# Mutating a minibinder against a Parcubacteria peptide deformylase

The site on this peptide deformylase from the Parcubacteria group combines an exposed β-strand with a neighbouring proline-containing loop. The chemical problem is to replace water along the strand's backbone while accommodating a surface where nonpolar side chains lie among lysines and an arginine. All structures and binding outcomes described here were computed, and none was measured in an assay.

Target sequence: MLDRDAKILRLVAKPIPQKDIGTKKLGDIIAKMKKAVRAEEDGVAIAAPQIGASLRMFVVKGGILPRHPVDQVFINPEMIKASKKKHKVEEGCLSVRYLYGAVDRHEKATITAYDEKGAKKTFGASGLLAQIFQHEIDHLEGVLFTDKAENVRDLPPEKGS

Starting binder, 84 residues: MKFRLKLIYKGKEYEVLSDESPESFIDFTLDFIKDQGINFSDVVDIFDSGKEEKKSLSTSEGEKEMEKFLKELFEKGIIERINQ

Predicted complex (target, then binder):
Amino acid sequence: MLDRDAKILRLVAKPIPQKDIGTKKLGDIIAKMKKAVRAEEDGVAIAAPQIGASLRMFVVKGGILPRHPVDQVFINPEMIKASKKKHKVEEGCLSVRYLYGAVDRHEKATITAYDEKGAKKTFGASGLLAQIFQHEIDHLEGVLFTDKAENVRDLPPEKGS
Amino acid sequence: MKFRLKLIYKGKEYEVLSDESPESFIDFTLDFIKDQGINFSDVVDIFDSGKEEKKSLSTSEGEKEMEKFLKELFEKGIIERINQ
């Protein structure tokens, strides 16, 4: 997992050519992303730049999407609509430990993305899932949640002593 | 309290995802269908993402009939709650 100071996190990630979806090369990157997000108990999702791949892709950890126990991959995601209404939500990031802050996010978001098999889908989401989509797509634009957050706090894990 | 509905309209795949209330999910789904230009008077294939069942619906009565249909799917357990 790359730290917030890594320059790759500030790049605009490159689109993945359609012909690369389903290849071993992309599959190896996907496997690395899945391993990285599963290594973190509190992790919910990860974007490819966070493991050093400047590619437009993110993974949502298994169990976060409804009735989906396996990790879900979103390739070349695009935000196509967001609600006018926003709300403040608490966010953290695996590349920005242990900072937390309140970010204004659209309450609802619609994205398109390809899955690992190359099928294009449209996803309408609200709540936490809408928040995840916006957070992960920001990573693909070189934006960290701390760029948008208010009341940022440093809350490292405490040993009860 | 996570909800997922898959639908297919004119060969395009859609998923609606929410972790809010059942009523909010139905309302959100109706808004999403309208926003995507899915015509309620056309045939829409709707299926439970967890069971891979497929239901076809065509209605000329519009939004109210679609809402009734979605509520029936929810009552029959086709749209499932995670903690049930």

In the starting model, the binder's second strand paired with target residues T122 to S126, its first helix covered the adjoining sheet, and its N-terminal end met the loop around target P66. Each design was compared with the parent sequence, meaning the best one found up to that point. All mutations were in the binder.

## Design 1: R4Y+E15M

R4, in the binder's first strand, lay against target P66 and H68 and hydrogen-bonded to the P66 backbone. E15, in the pairing strand, formed a salt bridge with target K121, touched F123 and made backbone hydrogen bonds with T122 and G124.

The pair was predicted to be harmless but offered no gain, so it was not kept. Y4 rested on target P66, R67 and H68 without the hydrogen bond. M15 preserved the strand pairing and lay against K121 and F123, while binder E13 took over the salt bridge, which may have offset the lost charge.

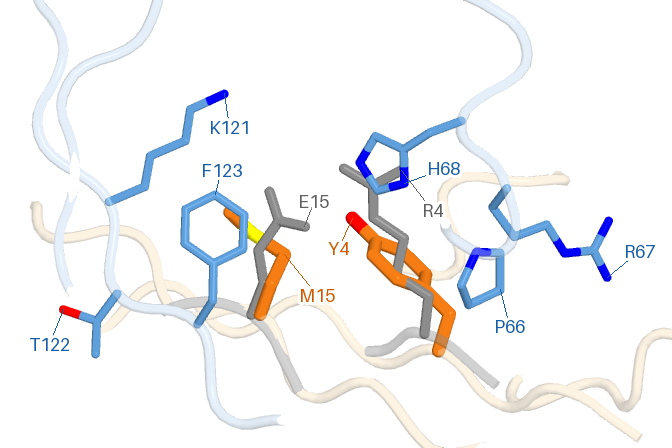
E15M and R4Y are shown near target P66, R67, H68, K121, T122 and F123, with old side chains gray, new ones orange and target residues blue. The close-ups each come from a single predicted structure, whose polar contacts are dashed; the description keeps to bonds found in a majority of the models.

## Design 2: S58E+E63D

Neither S58, in the binder's third strand, nor E63, in a loop, had a lasting contact with the target.

Computed binding went up, and this became the parent sequence. The new residues made no persistent contacts either, leaving the gain without a direct explanation. Added negative charge might suit this lysine- and arginine-bearing site.

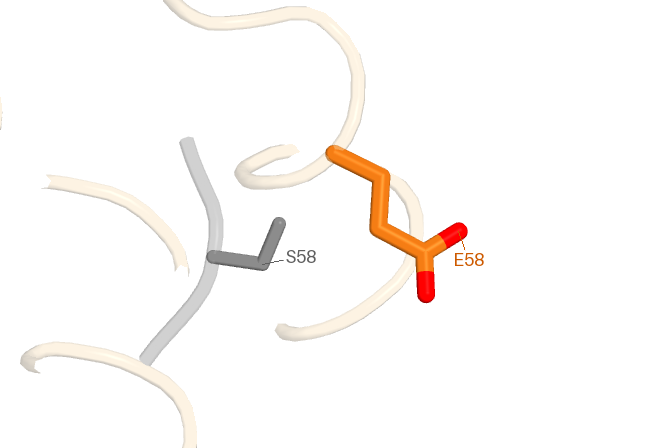
S58E is shown with the old binder laid onto the new pose and no target residue near enough to draw.

## Design 3: E13Y+S18I+F32R

E13 lay against target K121 and paired with the T122 backbone, while S18 hydrogen-bonded to target S126. F32, in the first helix, covered target T122 and G124.

This design underperformed badly in silico and could not be placed reliably on the target. Glycine leaves room for an aromatic ring to lie flat on a sheet, so a charged arginine there may have been costly, as may losing the S18 hydroxyl.

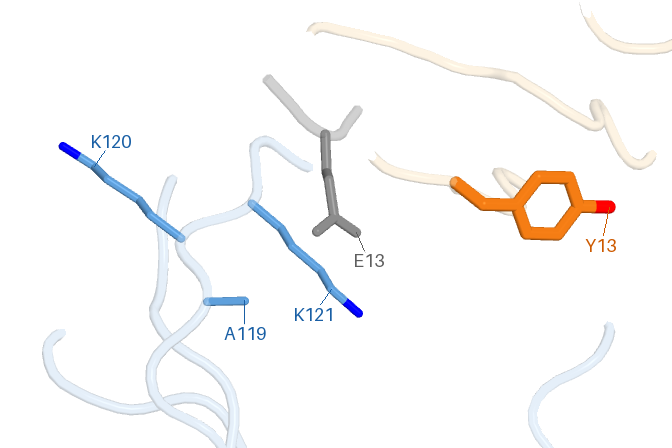
E13Y is shown near target A119, K120 and K121, with the variant laid onto the earlier pose.

## Design 4: Y14G+E15D+L17F

All three positions lay in the pairing strand. Y14 touched target T122, and E15 now hydrogen-bonded to target H68 alongside its backbone pairing and F123 contact. L17 sat against target L65 and P66 and paired with G124 and S126.

The mutations were predicted to be very harmful, and no dependable complex emerged. Glycine and aspartate both favor strands poorly, and phenylalanine may have crowded the leucine's niche, but these effects could not be separated.

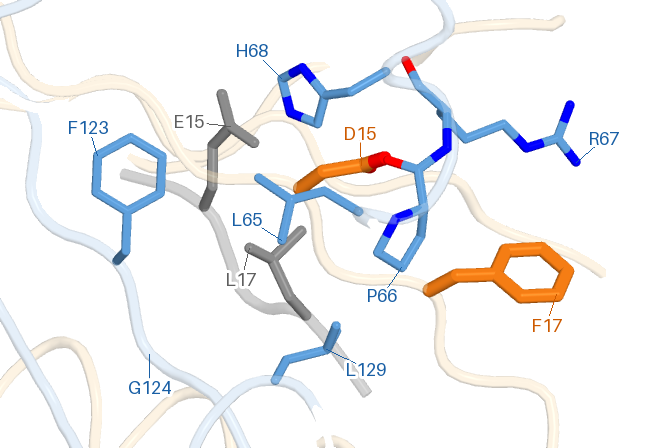
L17F and E15D are shown near target L65, P66, H68, F123 and L129, with the variant laid onto the earlier pose.

## Design 5: L17R+F28I

L17 supplied nonpolar contact with target L65 and P66. F28, in the first helix, spread across target K108, G124, A125 and S126.

Computed binding fell sharply, leaving the binder's position uncertain. Arginine would bring charge into a hydrophobic niche, and branched isoleucine would probably cover the flat sheet less well than a ring.

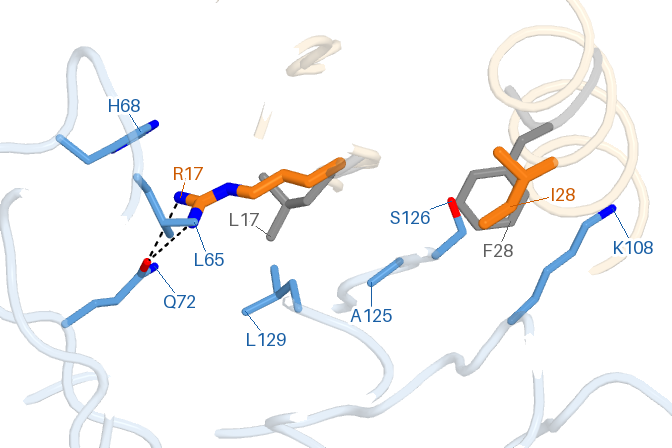
L17R and F28I are shown with target L65, H68, K108, A125, S126 and L129.

## Design 6: Y14L+E20Y

Y14 rested on target T122. E20, in the loop after the pairing strand, hydrogen-bonded to target S126 and touched G127.

The variant greatly underperformed the parent sequence in silico, with no trustworthy binding geometry. Either the loss of aromatic cover over T122 or a bulky ring in the polar loop could have been responsible.

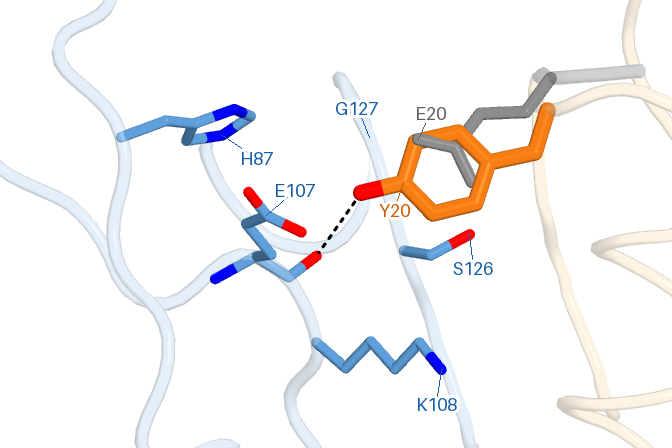
E20Y is shown with target H87, E107, K108, S126 and G127.

## Design 7: D19Q+E20A

In that same binder loop, D19 touched target L128 and hydrogen-bonded to its backbone, while E20 engaged S126 and G127.

Replacing both acids was predicted to be strongly harmful, and the model settled on no credible arrangement. Target L128 begins a helix, where a short carboxylate can accept a hydrogen bond from an exposed backbone amide. Longer, neutral glutamine may do this poorly, and alanine has no polar side chain to replace that of E20.

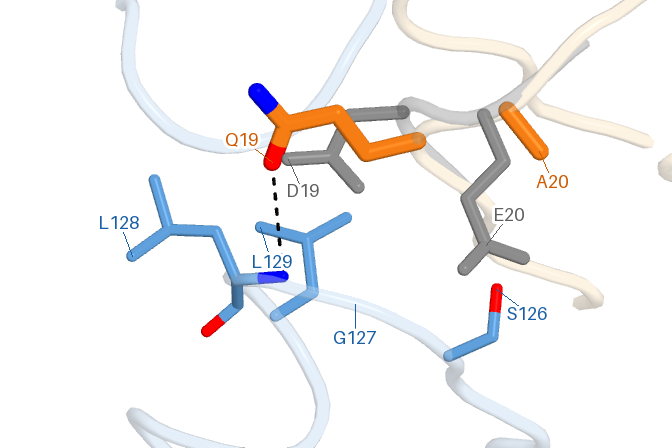
D19Q and E20A are shown with target S126, G127, L128 and L129.

## Design 8: K2P+F3M+E13L

K2, near the binder's N-terminus, hydrogen-bonded to the backbone of target G63 and I64 and touched P66. F3 only grazed P66, and E13 lay against target K121 while pairing with T122.

Computed binding went down. P2 still touched P66 but lost the hydrogen bonds, as expected for a residue with no donor. M3 remained marginal, and L13 kept the old contacts. The missing hydrogen bonds or the lost negative charge beside K121 may explain the decline.

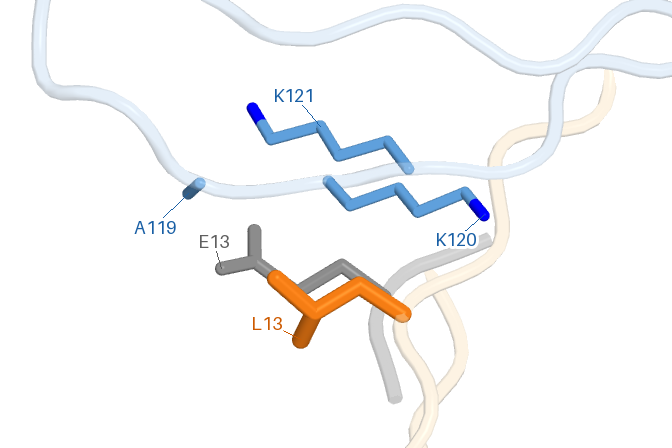
E13L is shown with target A119, K120 and K121.

## Design 9: Y14H+E15D

Y14 covered target T122, while E15 reached H68, touched F123 and paired with T122 and G124.

These conservative-looking mutations were predicted to be severely harmful, and no convincing complex was obtained. Aspartate keeps the charge but shortens the reach, and histidine offers a smaller, more polar ring. As in design 4, both positions changed, so neither could be blamed alone.

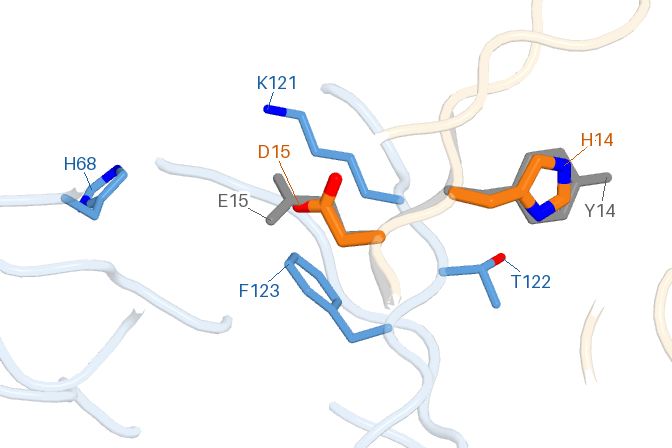
E15D and Y14H are shown with target H68, K121, T122 and F123.

## Design 10: I8L+I38M+K55L

I8 in the first strand, I38 in a loop and K55 in the third strand all lacked sustained contact with the target.

This design outperformed the parent sequence in silico and replaced it. None of the new side chains engaged the target consistently, and binder E80 stopped resting against target R67. The contacts did not explain the gain, which may have arisen within the binder's own fold.

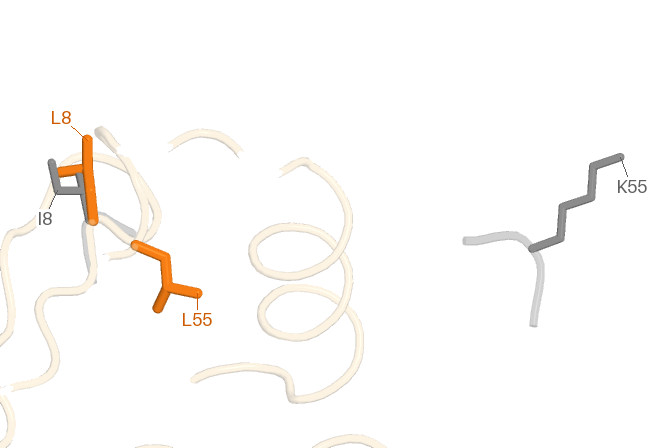
I8L and K55L are shown with no target residue close enough to draw.

## Design 11: L17S+E67D

In the new parent sequence, L17 nestled among target L65, A125 and L129. Binder E67, in the third helix, formed a salt bridge with target R67.

Computed binding dropped steeply. S17 retained the backbone pairing with G124 and S126 but none of the nonpolar contacts, and the shorter D67 lost the salt bridge. Strand pairing was apparently insufficient without these side-chain interactions.

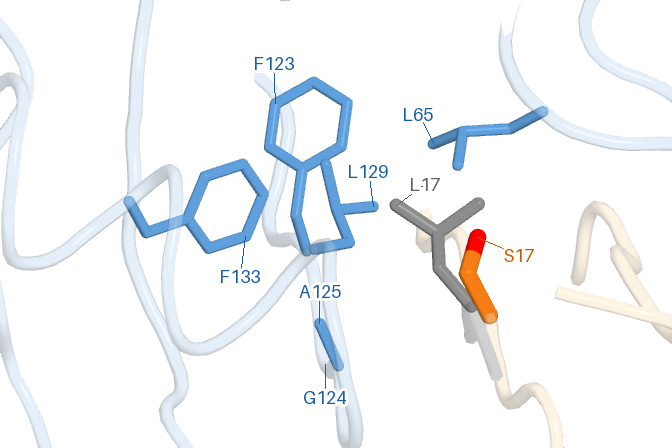
L17S is shown with target L65, F123, G124, A125, L129 and F133.

## Design 12: E13R+E58S

E13 lay against target K121 and paired with T122. E58, introduced in design 2, brushed target P66.

The variant underperformed in silico. R13 kept the same contacts, S58 had no persistent ones, and binder L17 lost touch with target L65. Both mutations removed negative charge near a basic surface, and arginine beside K121 may have added repulsion.

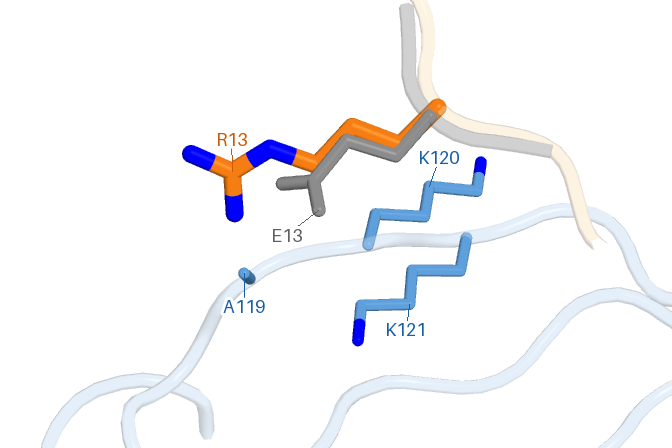
E13R is shown with target A119, K120 and K121.

## Design 13: E15A+T59E

Here E15 formed a salt bridge with target K121 in addition to its backbone pairing and F123 contact. T59, in the third strand, skimmed target P66 and R67.

A large fall in computed binding followed. A15 kept the pairing and F123 contact but lost the bridge, and E59 found no steady partner. Binder R4 traded its hydrogen bond with target H68 for bonds to the P66 and R67 backbone, nearing R67's like charge, while L17 left L65. Since methionine was tolerated in design 1, length at position 15 may matter more than charge, although T59E could also have contributed.

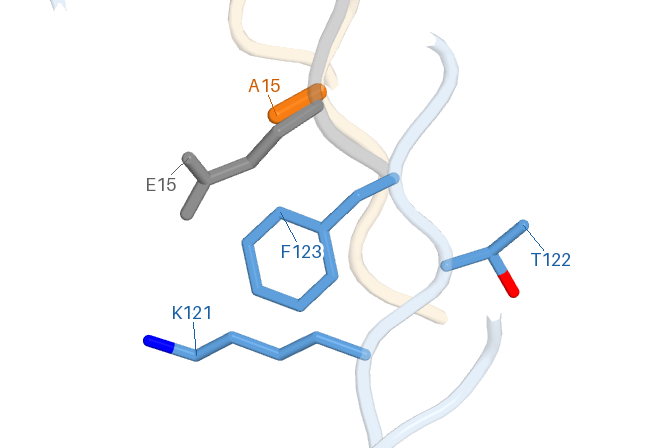
E15A is shown with target K121, T122 and F123.

## Design 14: L17T+E67R

L17 occupied the niche formed by target L65, A125 and L129, and binder E67 was paired with target R67.

The combination was predicted to be highly harmful and gave no reliable placement. Threonine suits strands but is probably too short and polar for this niche, and the charge reversal would turn a salt bridge into repulsion.

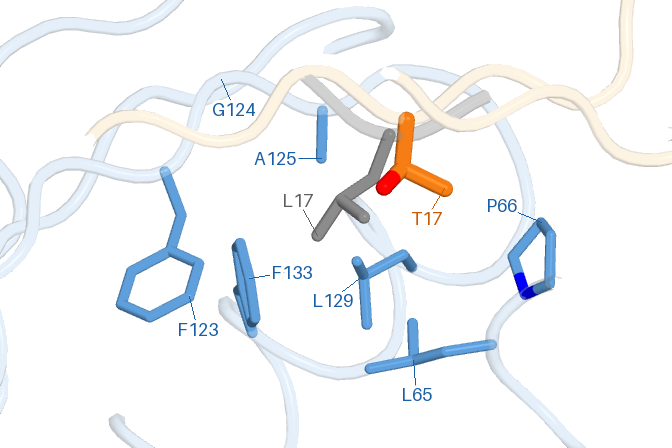
L17T is shown with target L65, P66, F123, A125, L129 and F133.

## Design 15: F3Y+K6Y

Both positions lay in the binder's first strand, where F3 scarcely reached target P66 and K6 had no lasting target contact.

Computed binding rose greatly, and this became the parent sequence. Neither tyrosine added a steady contact. Elsewhere, R4 gained contact with target R67, L17 with P66, and E15 hydrogen-bonded to H68 instead of bridging to K121. The K2 bond to G63 and the R4 bond to H68 disappeared. The effect was perhaps indirect, through a steadier sheet or removal of a lysine that had approached target K121 in the starting model.

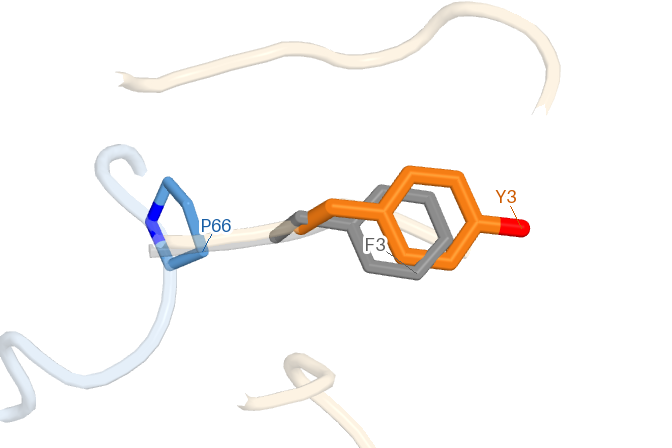
F3Y is shown with target P66.

## The resulting binder

Design 15 was the best overall and far outperformed the start in silico, with a confidently modelled interface. It carried F3Y+K6Y+I8L+I38M+K55L+S58E+E63D, all at positions with little or no target contact when mutated. In this model, E58 formed a salt bridge with target R67.

Final sequence: MKYRLYLLYKGKEYEVLSDESPESFIDFTLDFIKDQGMNFSDVVDIFDSGKEEKLSLETSEGDKEMEKFLKELFEKGIIERINQ

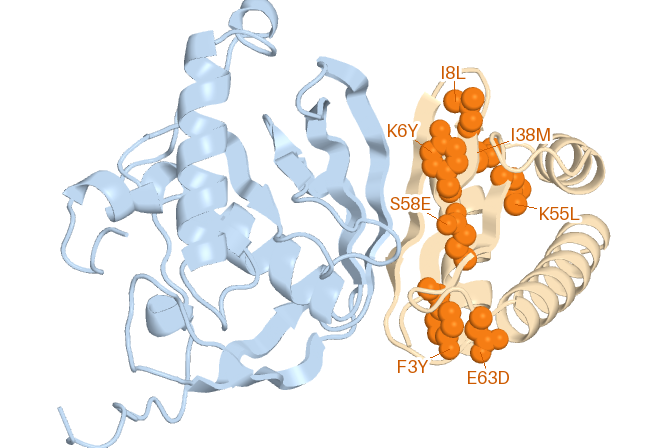
The whole final complex is shown with the target pale blue, the binder pale orange and side chains differing from the start as orange spheres.

## What the predictions favor at this site

Because mutations always came in groups, single-position preferences remain inferences. The predictions favor a binder strand, residues 13 to 18, paired with target T122, G124 and S126. Along it, they favor an acid at 13 beside target K121, tyrosine at 14 over T122, a long side chain at 15, and leucine at 17 for the nonpolar patch around L65. Aromatic F28 and F32 suit the flat sheet at target G124. Polar S18 and D19 suit target S126 and the L128 backbone, as do a hydrogen-bond donor at 2 near target I64 and acids within reach of target R67.

The predictions disfavor shortening position 15, replacing L17 with polar or bulkier residues, removing the aromatic cover or the acids at 19 and 20, and placing positive charge beside target K121 or R67. Every predicted gain came from leaving the central contacts intact and changing the residues around them.